Side-chain mutations in a minibinder against a HEAT repeat protein

The chemical problem at this site was to cover a helical surface on which hydrocarbon side chains lie among charged and polar ones. Burying the former is generally favorable, whereas burying the latter costs hydration unless a partner is supplied. The target was a PBS lyase HEAT domain repeat-containing protein from Methanobacterium, possibly a single domain of it, and the binder was a 94-residue minibinder. All structures were computed, and every statement about binding rests on a prediction rather than a measurement.

Target sequence: MEMDEKDVAGLIENLNDPDWDVRNYIADILVKIGEPAINPLIKALKNDDLDIRMEAARVLGRIGNKKALTPLIGALKDEDVNFRKQAASAINKIIDKGTVPK

Starting binder sequence: SDDERFEELIKRLDKLFGELADLLEDLIEAEEEGDKEEAKELEEEYEKALEEAEKVLEEAEKVNEENGEKKEKRKEVLEDYKIIFEVLKRIINN

Co-folded model of the target and the binder:
């Protein structure tokens, strides 16, 4: 295990960095980690910080794993319309990557 | 007033989108349990809620076209709701 859960959680805690370049860099790392980052990112969809919720949804959409689908559907009930829109965008990306012949 | 009517329609959209999300969660659960009859009933209920949401979106657009100081900002709000609506339509067809 090259990255443990504490390391991933630390990256997620910094998804609200005021510097856009830092936020993007962290997001890129989380996408490259892939599967091990999914559960921590799903938990971050419930974070008190709107910026962390927004970035968690964005990263989950970039990873494109169906495991995030139901949690992102739950995020569509959030009070913040911008977060709801980000969750919808992430769902769209997951559907795009997961399109399967019937 | 047009402002009051628009806000009422947005509140109805928020409620309908919440209901649609709840129905999706229930539908996923019914499909995972293999309850085909429940899944069919939930899908039918979902389609009806989608039709209602579309009508409310169309009404909100008409209210906004009737002129107002906030027309451009309200158009941006409606675009946000349309984005969410299109995803809700797409999920059921997948």
């Amino acid at each position: 295990m090259e990255m443990d859960e504490k390391d991933v959680a630390g990256l997620i805690e910094n998804l609200n960095d005021p510097d856009w370049d830092v936020r993007n860099y962290i997001a890129d790392i989380l996408v490259k980690i892939g599967e091990p980052a999914i559960n921590p990112l799903i938990k971050a969809l419930k974070n008190d910080d709107l910026d962390i919720r927004m970035e968690a949804a964005r990263v989950l959409g970039r990873i494109g794993n169906k495991k995030a689908l139901t949690p992102l559907i739950g995020a569509l009930k959030d009070e913040d319309v911008n977060f709801r829109k980000q969750a919808a965008s992430a769902i769209n990306k997951i559907i795009d990557k997961g399109t399967v012949p019937k | 007033s047009d402002d009051e009517r628009f806000e009422e329609l947005i509140k109805r959209l928020d409620k309908l989108f919440g209901e649609l999300a709840d129905l999706l969660e229930d539908l996923i659960e019914a499909e995972e349990e293999g309850d085909k009859e429940e899944a069919k009933e939930l899908e039918e209920e979902y389609e009806k809620a989608l039709e209602e949401a579309e009508k409310v979106l169309e009404e909100a657009e008409k209210v906004n076209e009737e002129n107002g100081e906030k027309k451009e900002k309200r158009k941006e709000v409606l675009e946000d709701y349309k984005i969410i609506f299109e995803v809700l339509k797409r999920i059921i067809n997948n």

In the starting model, binder helix 1 lay against target Ile73, Lys77 and Arg84, while helix 3 ran along the target from Val81 to Asp96. Each variant carried one mutation and was compared with the running best, initially the starting design.

Variant 1. Mutating aspartate 14 to lysine in helix 1 made predicted affinity much lower. The aspartate had formed a salt bridge with target Arg84, and with lysine the complex could not be modelled reliably. Replacing an attractive charge pair with two positive groups was the likely cause.

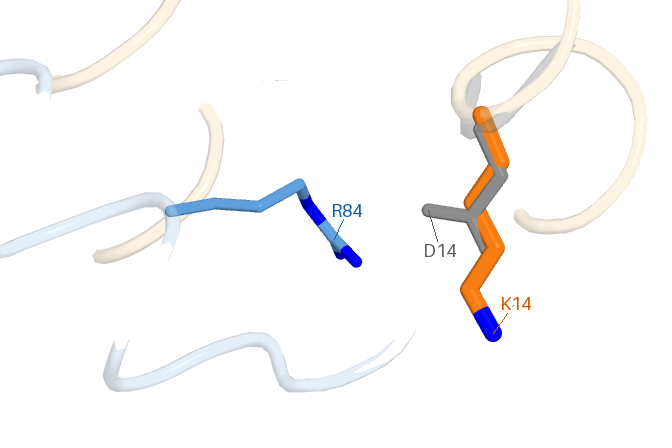
Aspartate 14 to lysine near target Arg84, with the old side chain in gray, the new one in orange and target residues in blue. Only one of the repeated predictions is pictured each time, with dashes for its possible hydrogen bonds; the text counts only contacts that most of the models share.

Variant 2. Glutamate 25 to isoleucine, also in helix 1, was predicted to boost binding. A salt bridge with target Lys77 gave way to packing against target Thr70 and Ile73. Covering this largely nonpolar patch was apparently worth more than the ion pair, perhaps because binder Asp22 also served Lys77. This variant became the running best, and Ile25 was carried forward.

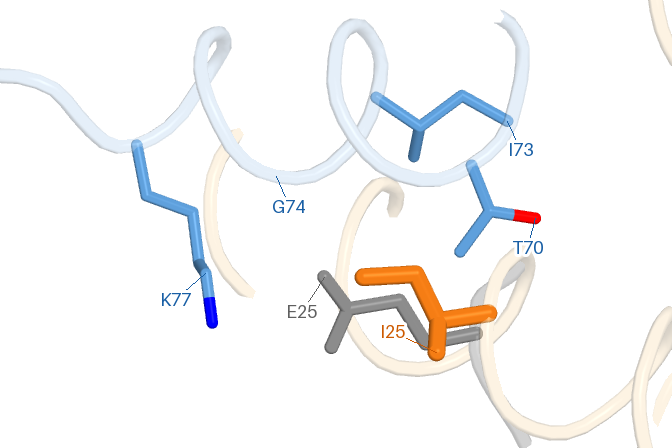
Glutamate 25 to isoleucine, with target Thr70, Ile73, Gly74 and Lys77.

Variant 3. Changing aspartate 80 to threonine in helix 3 left predicted affinity about the same. Aspartate had touched target Val81 and Lys85 and formed a salt bridge with the latter, whereas threonine kept only the packing on Lys85. The ion pair therefore seemed dispensable. The mutation was not retained.

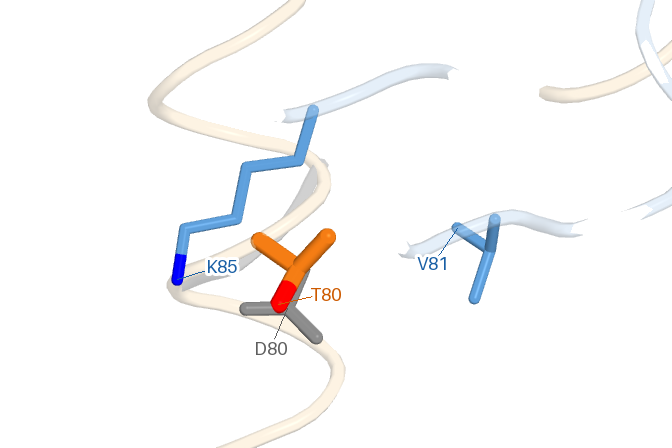
Aspartate 80 to threonine, with target Val81 and Lys85.

Variant 4. Asparagine 94 to isoleucine, at the binder's C-terminal end, had little effect on predicted binding. Both side chains rested against target Ile95, so the added hydrocarbon found no new partner. Binder Arg90 lost its hydrogen bond to the backbone of target Asn92, with no evident net cost. The running best kept Asn94.

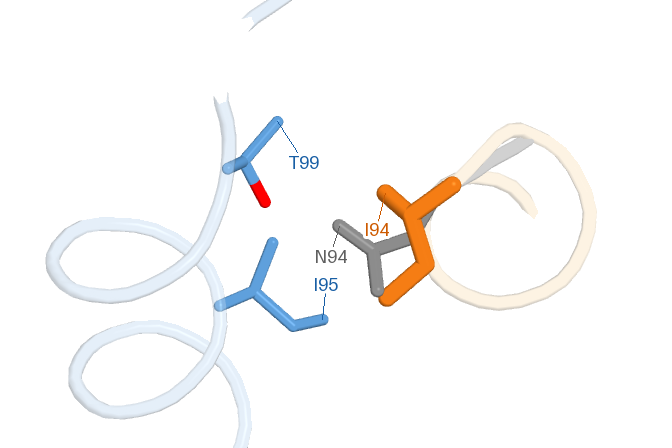
Asparagine 94 to isoleucine, with target Ile95 and Thr99.

Variant 5. With isoleucine 84 to tryptophan in helix 3, predicted affinity was far lower. Isoleucine had lain against target Arg84 and Lys85, but tryptophan reached only Arg84, and the binder shifted on the target. Binder Asp80 stopped packing against Lys85, and binder Arg90 lost its bond to the target Asn92 backbone. The indole was probably too bulky for the space.

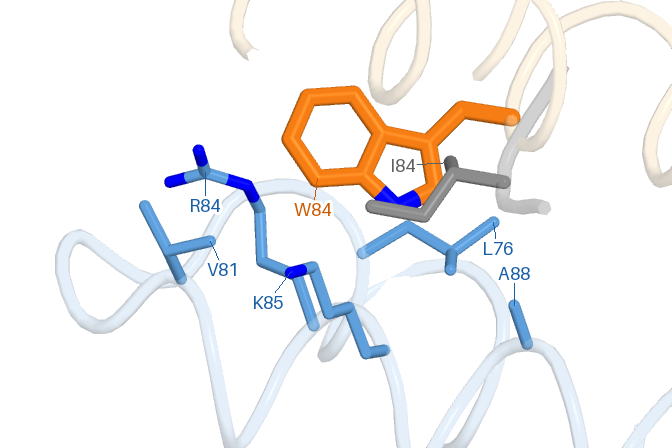
Isoleucine 84 to tryptophan, with target Leu76, Val81, Arg84, Lys85 and Ala88.

Variant 6. Alanine 21 to leucine in helix 1 was predicted to diminish binding sharply. The alanine methyl group had sat against target Lys77, and the leucine variant yielded no dependable binding arrangement. The helices may have approached too closely here to admit a larger side chain.

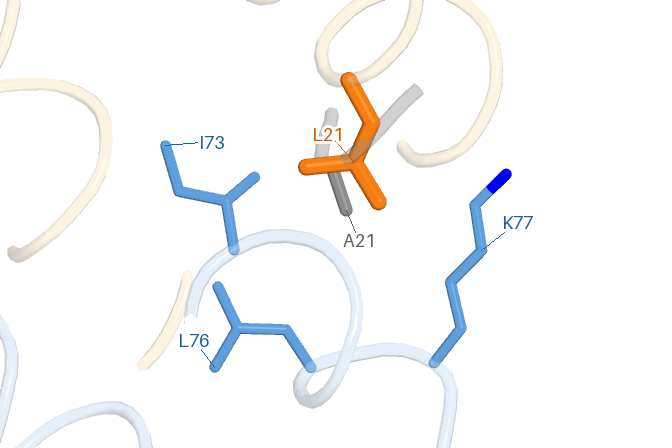
Alanine 21 to leucine, with target Ile73, Leu76 and Lys77.

Variant 7. Replacing valine 87 with serine in helix 3 gave a much lower predicted affinity. Valine had packed against target Ala88 and Ile91. Serine still touched Ala88 and made hydrogen bonds to its backbone and to target Asn92, but no longer reached Ile91. The new polar bonds apparently could not repay the lost nonpolar contact.

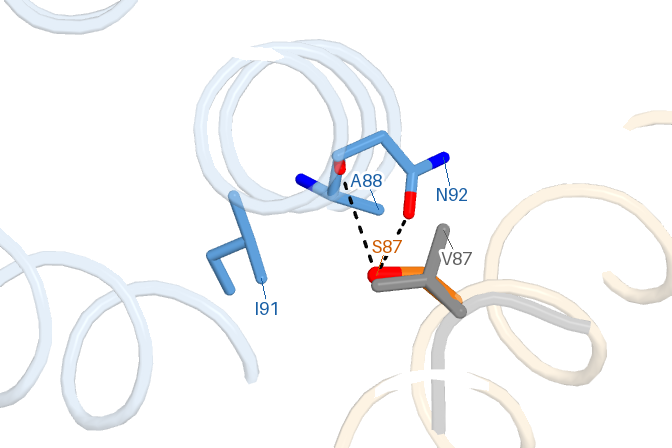
Valine 87 to serine, with target Ala88, Ile91 and Asn92.

Variant 8. Arginine 90 to tyrosine, further along helix 3, was predicted to diminish binding greatly. Arginine had hydrogen-bonded to both the backbone and side chain of target Asn92, lain against target Ile95 and formed a salt bridge with target Asp96. Tyrosine kept the Ile95 contact and made a hydrogen bond to Asp96. Its neutral hydroxyl was probably a poor substitute for a charged group that could engage several acceptors at once.

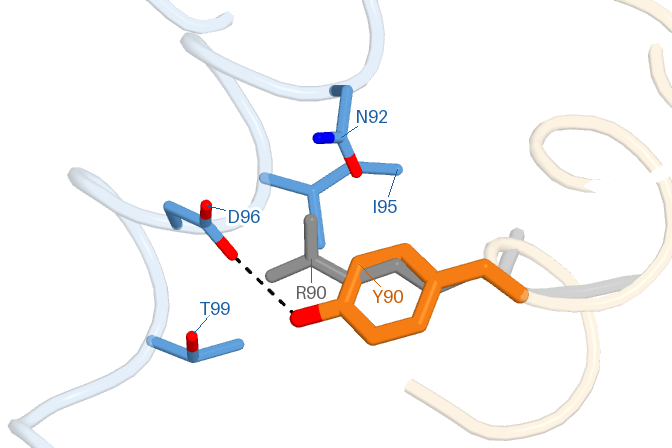
Arginine 90 to tyrosine, with target Asn92, Ile95, Asp96 and Thr99.

Variant 9. After leucine 24 to phenylalanine in helix 1, predicted affinity was lower. Either residue contacted target Ile73, but with phenylalanine, binder Ile91 lost touch with target Ile91, and binder Arg90 lost its bond to the target Asn92 backbone. The larger ring may have disturbed the seating of helix 3 without gaining a partner.

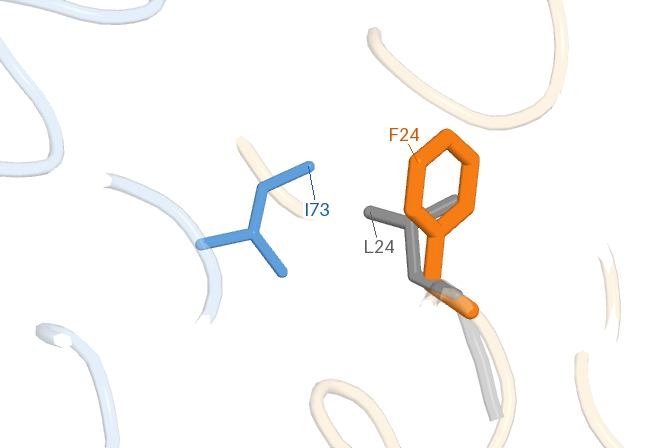
Leucine 24 to phenylalanine, with target Ile73.

Variant 10. Isoleucine 84 to leucine was predicted to diminish binding. Leucine kept the contact with target Arg84 but not that with Lys85. Elsewhere, binder Phe17 gained packing on target Leu76, while the bond from binder Arg90 to the target Asn92 backbone was lost. Because these side chains are isomers, the result suggested that shape mattered here as well as size.

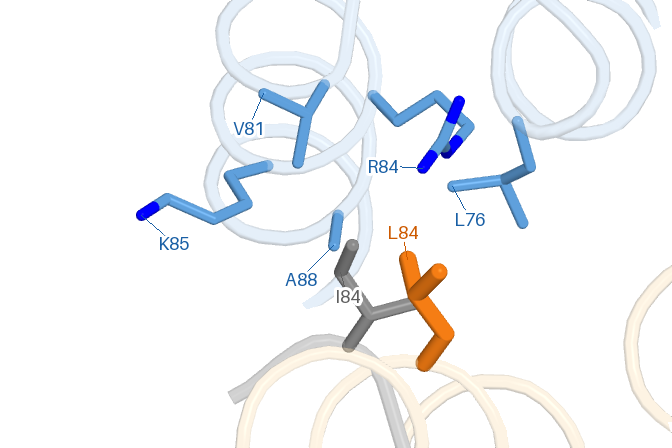
Isoleucine 84 to leucine, with target Leu76, Val81, Arg84, Lys85 and Ala88.

Variant 11. Lengthening aspartate 80 to glutamate made predicted affinity far lower. Despite its unchanged charge, glutamate lost the salt bridge with target Lys85 and the contact with target Val81, keeping only the packing on Lys85. Threonine had lost the same interactions harmlessly, so the contacts did not explain this result. The extra length may have been difficult to accommodate.

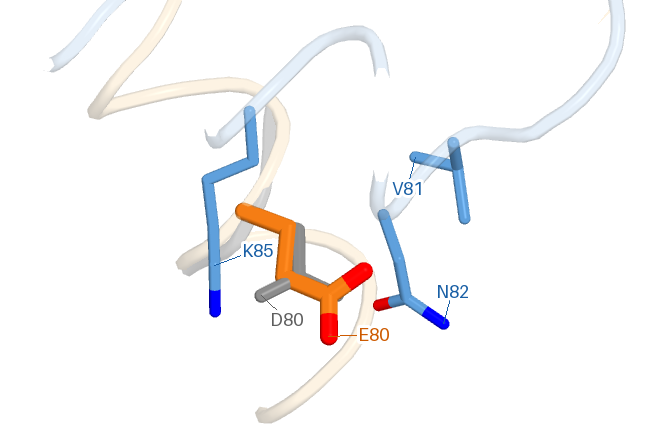
Aspartate 80 to glutamate, with target Val81, Asn82 and Lys85.

Variant 12. For isoleucine 83 to leucine in helix 3, predicted affinity was essentially unchanged. Isoleucine had only grazed target Lys85, and leucine brushed Lys85 and Ala88 just as lightly. Neither seemed to cover much target surface, and the running best kept Ile83.

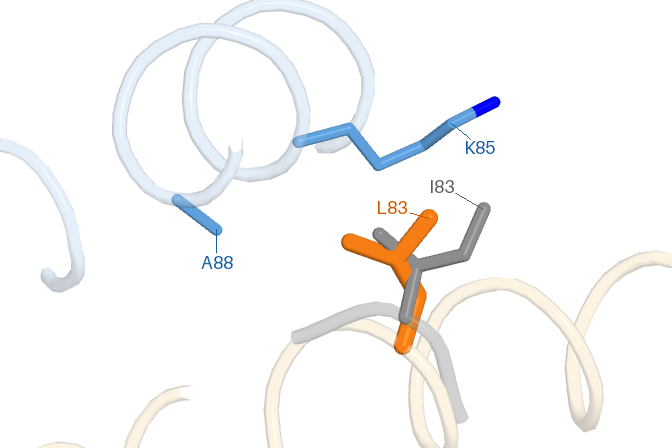
Isoleucine 83 to leucine, with target Lys85 and Ala88.

Variant 13. Asparagine 94 to glutamate was predicted to diminish binding. Packing against target Ile95 persisted, so the contacts offered no clear reason. Since neutral isoleucine had been tolerated, an added negative charge near Ile95 and the acidic target Asp96 was one possible cause.

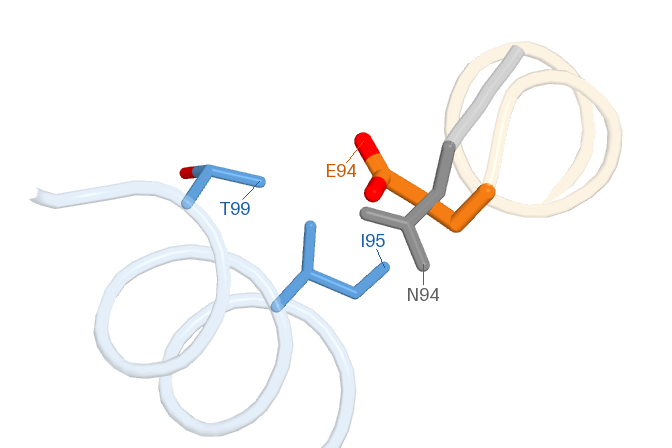
Asparagine 94 to glutamate, with target Ile95 and Thr99.

Variant 14. Changing isoleucine 84 to tyrosine gave a lower predicted affinity. Tyrosine packed against target Arg84 and hydrogen-bonded to it, but left target Lys85. As with leucine, binder Phe17 met target Leu76, and binder Arg90 lost its bond to the target Asn92 backbone. Tryptophan, leucine and tyrosine had all forfeited the Lys85 contact, suggesting that isoleucine's advantage lay in spanning both basic residues.

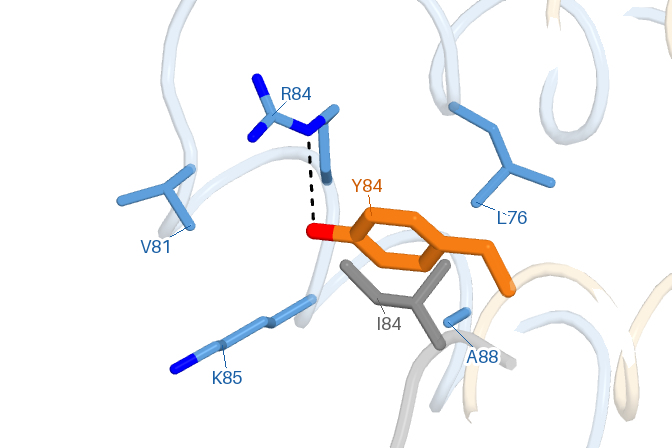
Isoleucine 84 to tyrosine, with target Leu76, Val81, Arg84, Lys85 and Ala88.

Variant 15. Arginine 90 to valine was predicted to diminish binding severely. The interactions with target Asn92, Ile95 and Asp96 all disappeared, and valine made no persistent contact with the target. Together with the tyrosine result, this pointed to a need for both reach and positive charge.

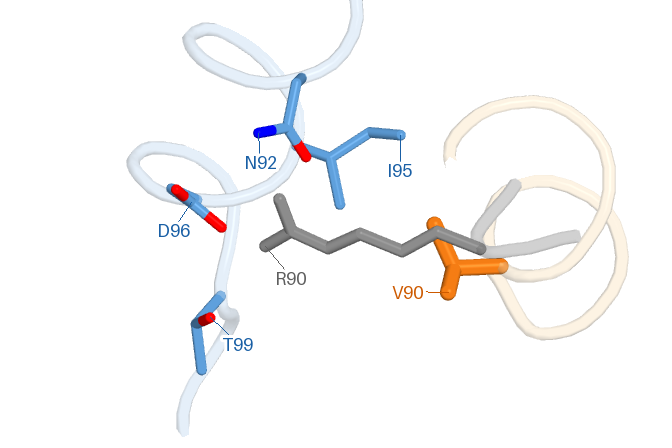
Arginine 90 to valine, with target Asn92, Ile95, Asp96 and Thr99.

Variant 16. Mutating valine 87 to glutamine left predicted affinity much lower. No trustworthy model of the complex emerged, so nothing could be said about what replaced valine's packing on target Ala88 and Ile91. As with serine, a polar group probably suited this nonpolar patch poorly, and glutamine's length may have added crowding.

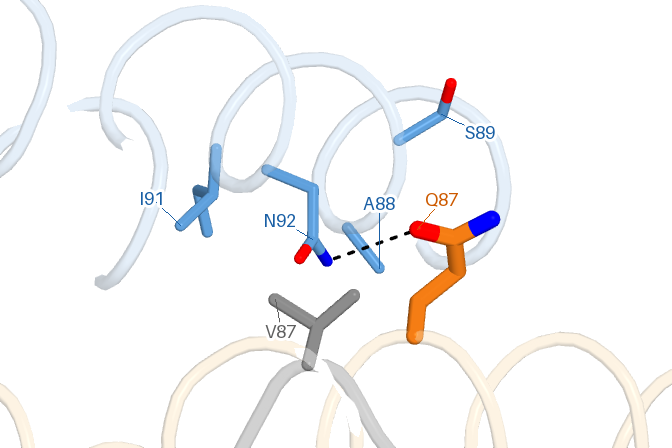
Valine 87 to glutamine, with target Ala88, Ser89, Ile91 and Asn92.

Variant 17. With isoleucine 83 to phenylalanine, predicted affinity was higher. In place of a glancing contact with target Lys85, the ring packed against target Ala88 and Ser89. These small residues plausibly left room for a broad side chain to cover surface that isoleucine and leucine had scarcely reached. This variant became the running best.

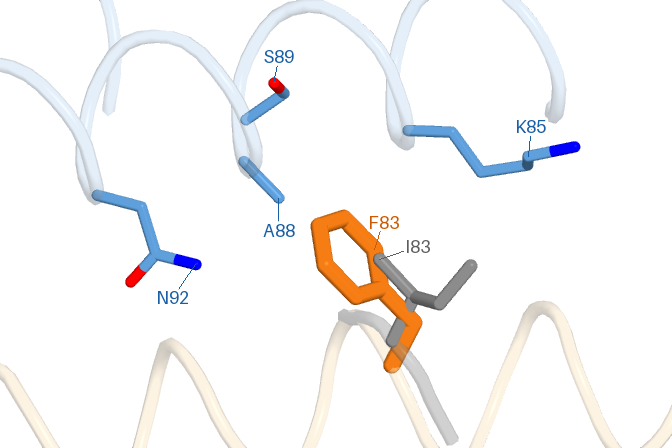
Isoleucine 83 to phenylalanine, with target Lys85, Ala88, Ser89 and Asn92.

The best design overall combined glutamate 25 to isoleucine with isoleucine 83 to phenylalanine. Its interface was modelled with confidence, and its predicted affinity was much higher than that of the starting design.

Final binder sequence: SDDERFEELIKRLDKLFGELADLLIDLIEAEEEGDKEEAKELEEEYEKALEEAEKVLEEAEKVNEENGEKKEKRKEVLEDYKFIFEVLKRIINN

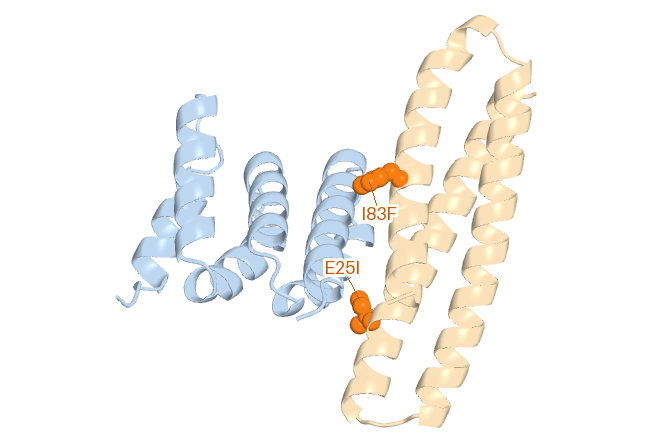
The final complex, with the target in pale blue, the binder in pale orange and the side chains that differ from the start as orange spheres.

For this target, the predictions favored closely fitted nonpolar packing supported by particular charge pairs. On binder helix 1, they favored an acid at position 14 facing target Arg84, a small residue at 21 against target Lys77, and aliphatic Leu24 and Ile25 over target Ile73, with Ile25 also covering Thr70. On helix 3, they favored an aromatic ring at 83 over target Ala88 and Ser89, isoleucine at 84 across target Arg84 and Lys85, valine at 87 on target Ala88 and Ile91, and arginine at 90 engaging target Asn92, Ile95 and Asp96. Binder Asp22, Tyr81 and Ile91 also contacted the target but were not varied.

Binder position 80 accepted aspartate or threonine, and position 94 asparagine or isoleucine, but glutamate was disfavored at both. The predictions also argued against positive charge at 14, added bulk at 21 or 24, a different shape at 84, polar groups at 87 and loss of the arginine at 90. Larger or more hydrophobic side chains were favored only where they reached additional target surface without sacrificing the surrounding fit.